The target is a DUF2190 domain-containing protein from Oceanospirillales.

Target sequence: MSIRNDGLIKTFVADGVLQGRRLVTFGTGRMTMRQANAATDALIGVTNQIGSENHGRVDVIVSGITEVSAGASFTKGTVLTSNSEGKVVAATDPTHRIIGIALEDVETDDYAAVLLAQG

Starting minibinder: MSEAERRLAAEYRRQGLSEDEVEEALELFAAQSDKQIEWMAANSEASEFMPPALKEWIREELERRRAAQ

Here is the predicted structure of the unmutated complex.
């Protein structure tokens, strides 16, 4: 396991509570993000370790490498999407939106290092 | 190293990735299967925050792989 710095960060307004190290999608309003809850959500990036309260500032990693909560186990090289909790899981269907590629093998509920390549 | 790879590496360095992280990223992208590259390309079209350098690399890699078939 290696220690990594987060990639490029942009700040948005939280639409609802966003937990740390979860996937985000567009919320209602300009510059607003909500926690993703489906593999079909547009996947914009990953919250930092802190996340945000509703209406707060949320820092979102949008490029580079970051850590994301894993919702299942998977191996290095797996193409990843969101589950219902905004955690990364293997993408299995052409309709799944992609957040990135796993940089290491991980188990459920670990933090996974992900190379962002979001769609 | 292709032009697209050089541009992508430069962009990641500007974003603060270490030399090791840049090398790791380029290797992981190159190791994706043809099907995964096609999937990435389809997803990249609408991506607002994907760096242009990565979109370009994906497009060129897909073209290269199709030309090799």

All structures and outcomes here are computed predictions, not measurements.

## Step 1: Two amides and a leucine

What happens when binder Gln15 goes to Lys, Leu17 to Asn and Asn43 to Gln? The design ranks far worse than the start, which remains the template, the best design so far. The original residues hydrogen-bond to target Ser63, rest against target Ile65 and bond to the target's Ile98 backbone, respectively. The variant cannot be placed reliably, so the cause is unclear.

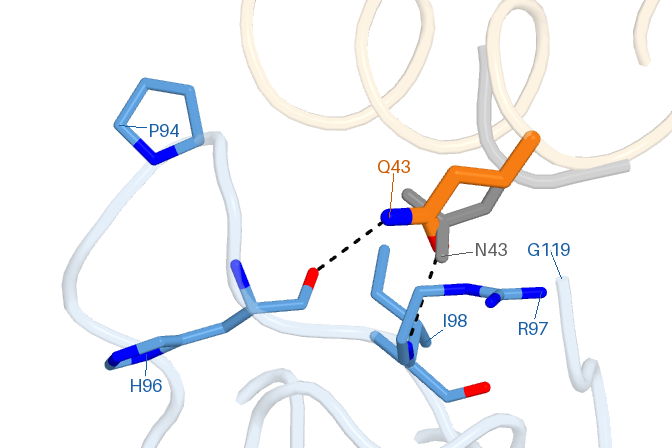
Asn43 to Gln near target Ile98 and Gly119, with the old side chain gray, the new one orange and target residues blue. These views use one predicted model apiece and draw its polar contacts as dashes; the discussion ignores those that don't recur across predictions.

## Step 2: A charge in helix 3

What about Asn43 to Asp, Pro51 to Ala and Leu54 to Met? Predicted affinity increases sharply, and all three swaps enter the template. Asp43 keeps the hydrogen bond to the target's Ile98 backbone and adds a salt bridge to target Arg97. Ala51 gives up proline's contact with target Ser63, while Met54 still meets target Ala117. Elsewhere, binder Tyr12 gains contacts with target Leu115 and Leu116. The new charge pair plausibly helps, though it is not tested alone.

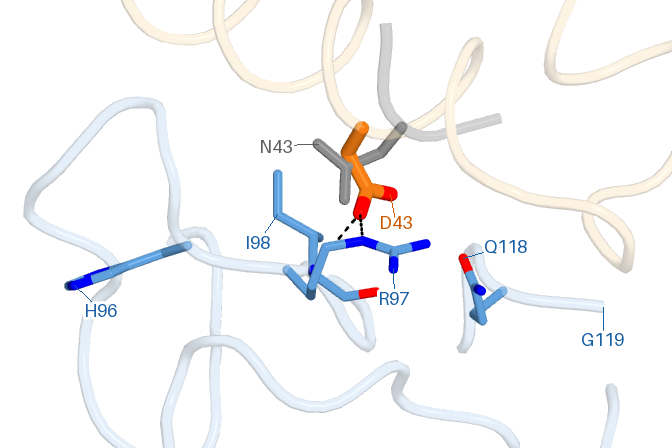
Asn43 to Asp beside target Arg97 and Ile98.

## Step 3: A shorter acid

How do Ser18 to Thr, Glu24 to Asp and Ala51 to Ser fare? They rank far worse. Asp24 keeps the salt bridge to target Lys76 but, one carbon shorter, loses target Leu103. Binder Tyr12 also loses its hydrogen bond. Positions 18 and 51 hardly engage the target, so the cost may lie in these lost contacts.

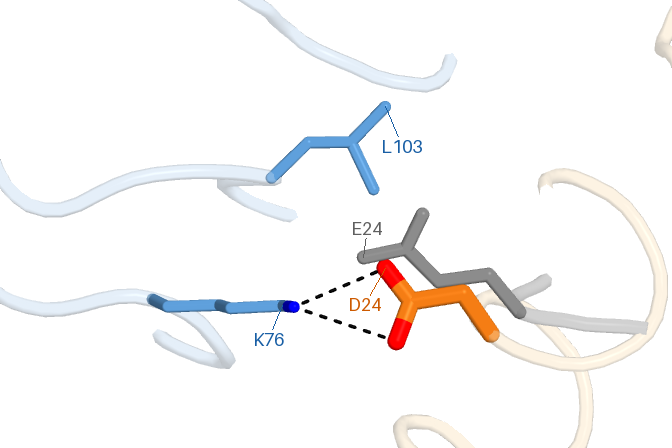
Glu24 to Asp with target Lys76 and Leu103.

## Step 4: Helices 1 and 3

What follows from Gln15 to Asn, Trp39 to Ile and Asp43 to Asn? Predicted affinity is much lower. Asn15 lacks the hydrogen bond to the target's Gly64 backbone, Ile39 no longer reaches target Pro94, and neutral Asn43 cannot form a salt bridge with target Arg97. Any of these could contribute.

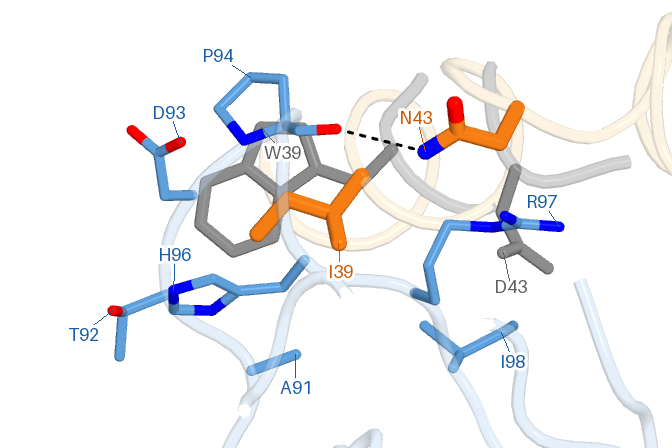
Trp39 to Ile and Asp43 to Asn near target Pro94 and Arg97.

## Step 5: A longer acid

How does the binder take Asp43 to Glu and Ser47 to Val? It ranks far worse, with no dependable model of the complex. Glutamate keeps the charge but may be too long to fit by target Arg97 and Ile98, and valine's side chain cannot make serine's hydrogen bond to target Gln118.

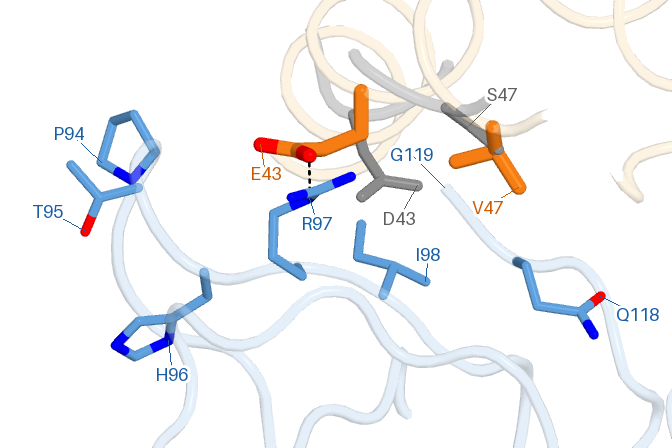
Asp43 to Glu and Ser47 to Val near target Arg97 and Gln118.

## Step 6: An arginine and two tyrosines

What do Glu24 to Arg, Gln32 to Tyr and Ser47 to Tyr do? They are predicted to diminish binding greatly, and the binder's placement becomes uncertain. Arg24 may repel target Lys76, while bulky rings replace the side chains that hydrogen-bond to target Gly77 and Gln118.

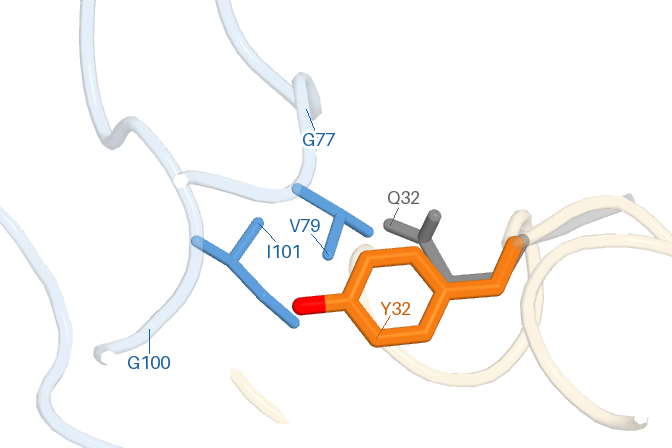
Gln32 to Tyr, overlaid on the template's pose, near target Gly77 and Val79.

## Step 7: Charges at 17 and 40

What if Leu17 goes to Lys and Met40 to Glu? Predicted affinity decreases steeply, and no reliable arrangement emerges. In the template, Leu17 covers target Gly64 and Ile65, and Met40 covers target Val79 and Ile98. Burying charges against such nonpolar surfaces is probably costly.

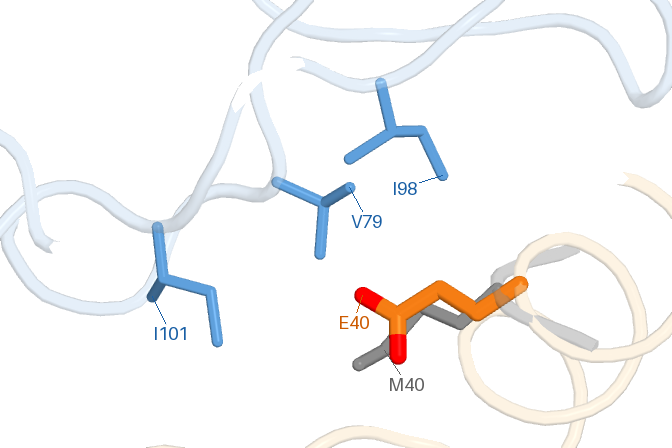
Met40 to Glu, overlaid on the template's pose, by target Val79 and Ile98.

## Step 8: Positions 21, 25 and 51

Where do Glu21 to Gln, Ala25 to Ser and Ala51 to Val lead? The result ranks far worse. Glu21 ordinarily lies against target Ile65 and Ala25 against target Leu115, where a hydroxyl may be unwelcome. The variant's structure is too uncertain to explain the drop.

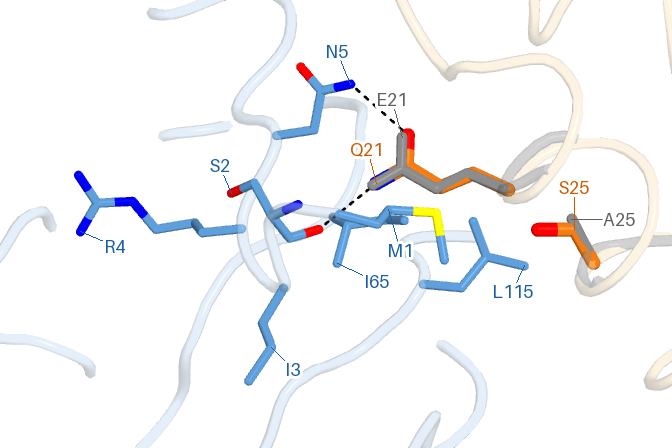
Glu21 to Gln and Ala25 to Ser near target Ile65 and Leu115.

## Step 9: Helices 1 and 2

How about Tyr12 to Lys, Gln15 to Ile and Leu28 to Phe? Predicted affinity is far lower, and the pose is unresolved. The swaps remove the groups that bond to the target backbone at Leu116 and Gly64. Phenylalanine may also crowd leucine's place among target Lys76, Ile101 and Leu103.

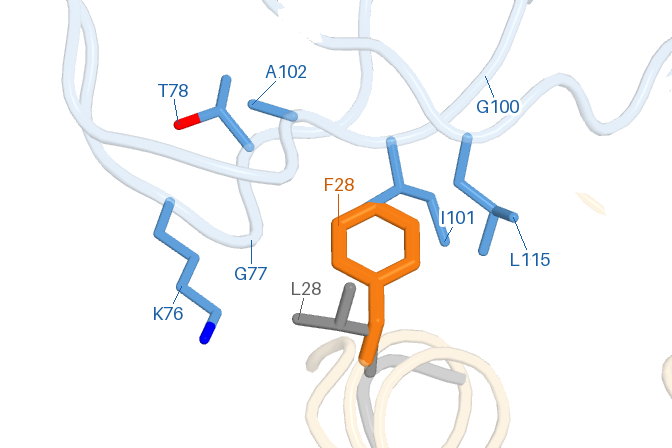
Leu28 to Phe, overlaid on the template's pose, near target Lys76 and Ile101.

## Step 10: Arginine at 28

What comes of Leu28 to Arg and Ala51 to Leu? The pair ranks far worse and cannot be confidently positioned. Ala51 only grazes target Gly119 in the template. Arginine may be the larger problem, bringing positive charge next to target Lys76 and the greasy Ile101.

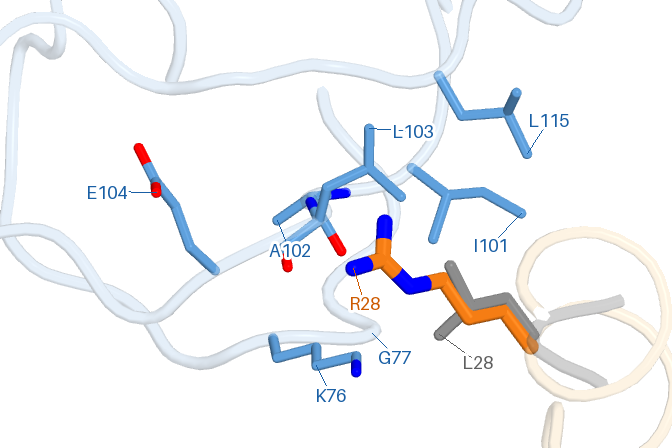
Leu28 to Arg, overlaid on the template's pose, among target Lys76, Ile101 and Leu103.

## Step 11: An indole and an amide

How do Tyr12 to Trp and Asp43 to Asn compare with the template? Predicted affinity decreases substantially, and the binder shifts. Trp12 still touches target Leu115 but lacks the bond to Leu116. Asn43 trades its contacts with target Arg97 and Ile98 for a bond to the target's His96 backbone, apparently too little compensation.

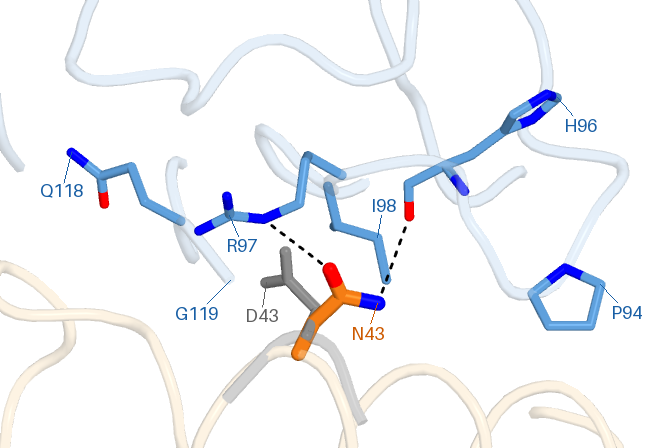
Asp43 to Asn with target His96, Arg97 and Ile98.

## Step 12: Aspartate at 29

What is the effect of Phe29 to Asp and Ala46 to Val? The design ranks far worse, with no trustworthy pose. Ala46 only brushes target Arg97, whereas Phe29 covers target Ile101 and Leu115. A small, charged side chain likely suits that hydrophobic patch poorly.

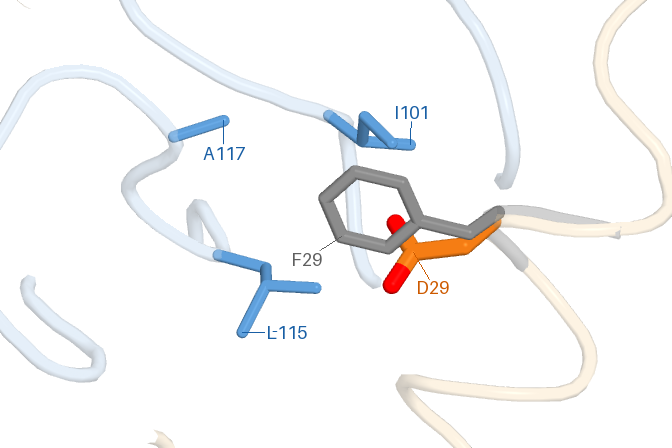
Phe29 to Asp, overlaid on the template's pose, facing target Ile101 and Leu115.

## Step 13: Phenylalanine at 12

What happens with Tyr12 to Phe and Met50 to Asn? Predicted affinity is much lower. The ring still meets target Leu115, but without a hydroxyl it cannot bond to the target's Leu116 backbone. Asn50 loses methionine's contact with target Ala117, so the hydroxyl may be only part of the explanation.

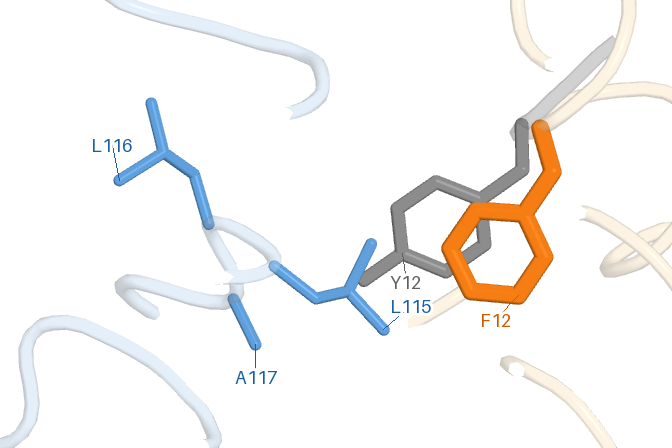
Tyr12 to Phe beside target Leu115 and Leu116.

## Step 14: Positions 12 and 24

And Tyr12 to Trp paired with Glu24 to Thr? This ranks far worse. Trp12 again misses the bond to target Leu116, and Thr24 gives up both the salt bridge to target Lys76 and the contact with Leu103. New contacts from binder Gln32 and Ser47 seem unable to offset the losses.

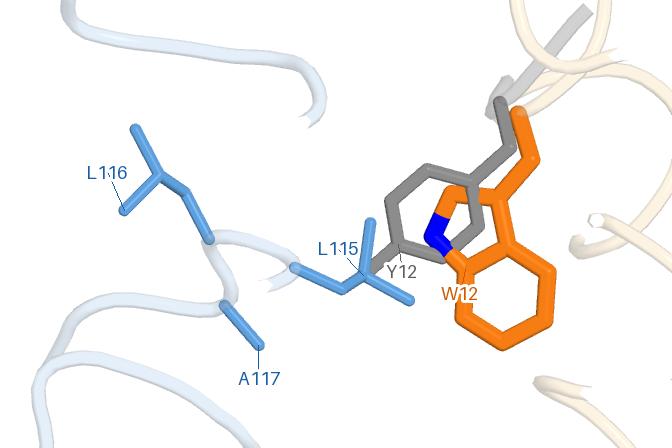
Tyr12 to Trp beside target Leu115 and Leu116.

## Step 15: Three loop neighbors

What do Phe49 to Tyr, Met50 to Ser and Ala51 to Tyr bring? They are predicted to diminish binding. Tyr49 keeps target Ile44 but loses Phe26, Ser50 exchanges target Ala117 for a bond to the Gly119 backbone, and Tyr51 merely skims the surface. Binder Glu24 and Leu28 both lose target Leu103, so reduced hydrophobic packing may be responsible.

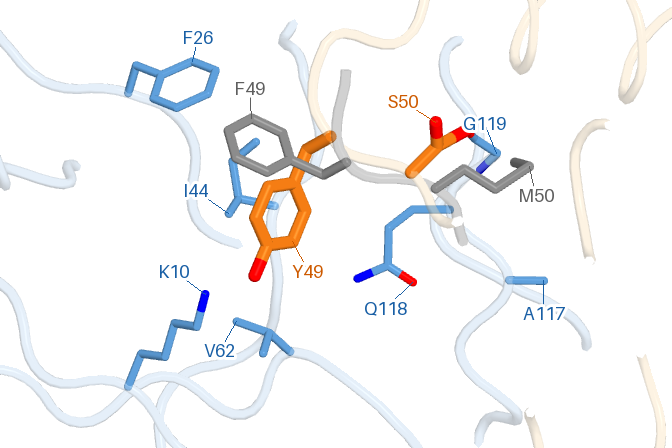
Phe49 to Tyr and Met50 to Ser near target Phe26, Ile44 and Gly119.

## Step 16: Two aromatic positions

What about Trp39 to Leu and Phe49 to Arg? Predicted affinity is higher, and both swaps join the template. Leu39 touches the same target loop as tryptophan, Ala91 through Pro94. Arg49 leaves target Phe26 and Ile44 to lie against Gly119, making a backbone-to-backbone hydrogen bond. Binder Ala42, Ala46 and Ser47 gain packing against target Pro94, Arg97 and Gly119, respectively, though Met40 loses target Ile98. Helix 3 may sit more snugly, but neither swap can take sole credit.

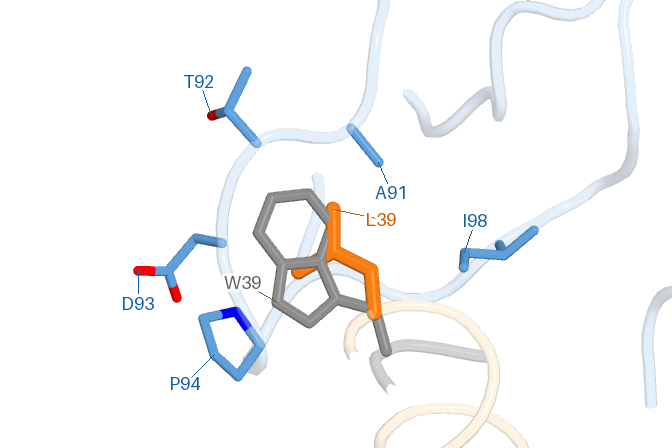
Trp39 to Leu against target Ala91 through Pro94.

## Step 17: Tyrosines at 28 and 50

How do Leu28 to Tyr and Met50 to Tyr fare? They rank far worse than the updated template, leaving the binding geometry uncertain. Met50 now rests on target Gln118, and Leu28 sits among target Lys76, Ile101 and Leu103. Either site may lack room for a ring.

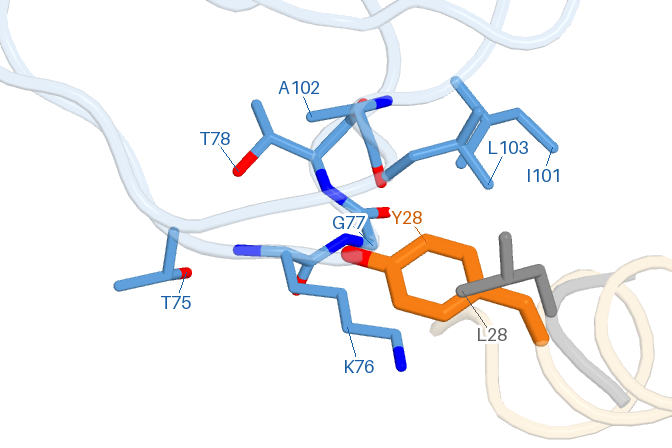
Leu28 to Tyr, overlaid on the template's pose, near target Lys76, Ile101 and Leu103.

## What this target wants

The best design comes from step 16 and ranks far better than the start. It carries Trp39 to Leu, Asn43 to Asp, Phe49 to Arg, Pro51 to Ala and Leu54 to Met.

Final sequence: MSEAERRLAAEYRRQGLSEDEVEEALELFAAQSDKQIELMAADSEASERMAPAMKEWIREELERRRAAQ

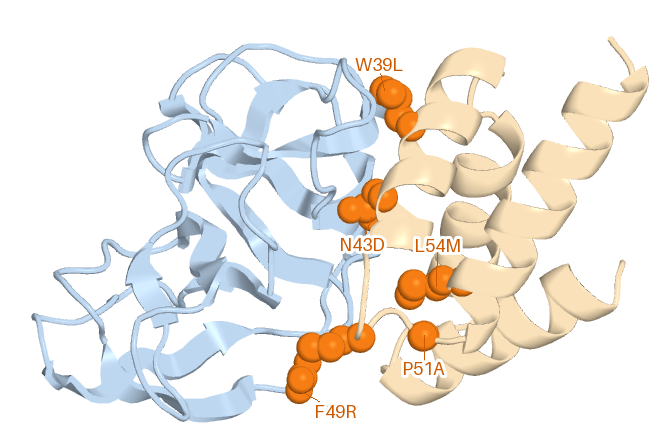
The final complex, with the target pale blue, the binder pale orange and side chains that differ from the start as orange spheres.

Because the swaps always come in groups, preferences at single positions are inferences. The predictions favor a nonpolar center, with binder Ala25, Leu28 and Phe29 over target Ile101, Leu103 and Leu115. Around it, binder Leu17, Leu39, Met40 and Met54 meet target Ile65, the Ala91 to Pro94 loop, Val79 and Ala117, respectively.

They also favor two acids of specific length, Asp43 for target Arg97 and Glu24 for target Lys76, and hydrogen bonds to the target backbone from Tyr12's hydroxyl, Gln15's amide and Arg49's main chain. They argue against charges at binder positions 17, 28, 29 and 40, aromatic rings at 28, small polar residues at 50, and neutralizing or resizing either acid.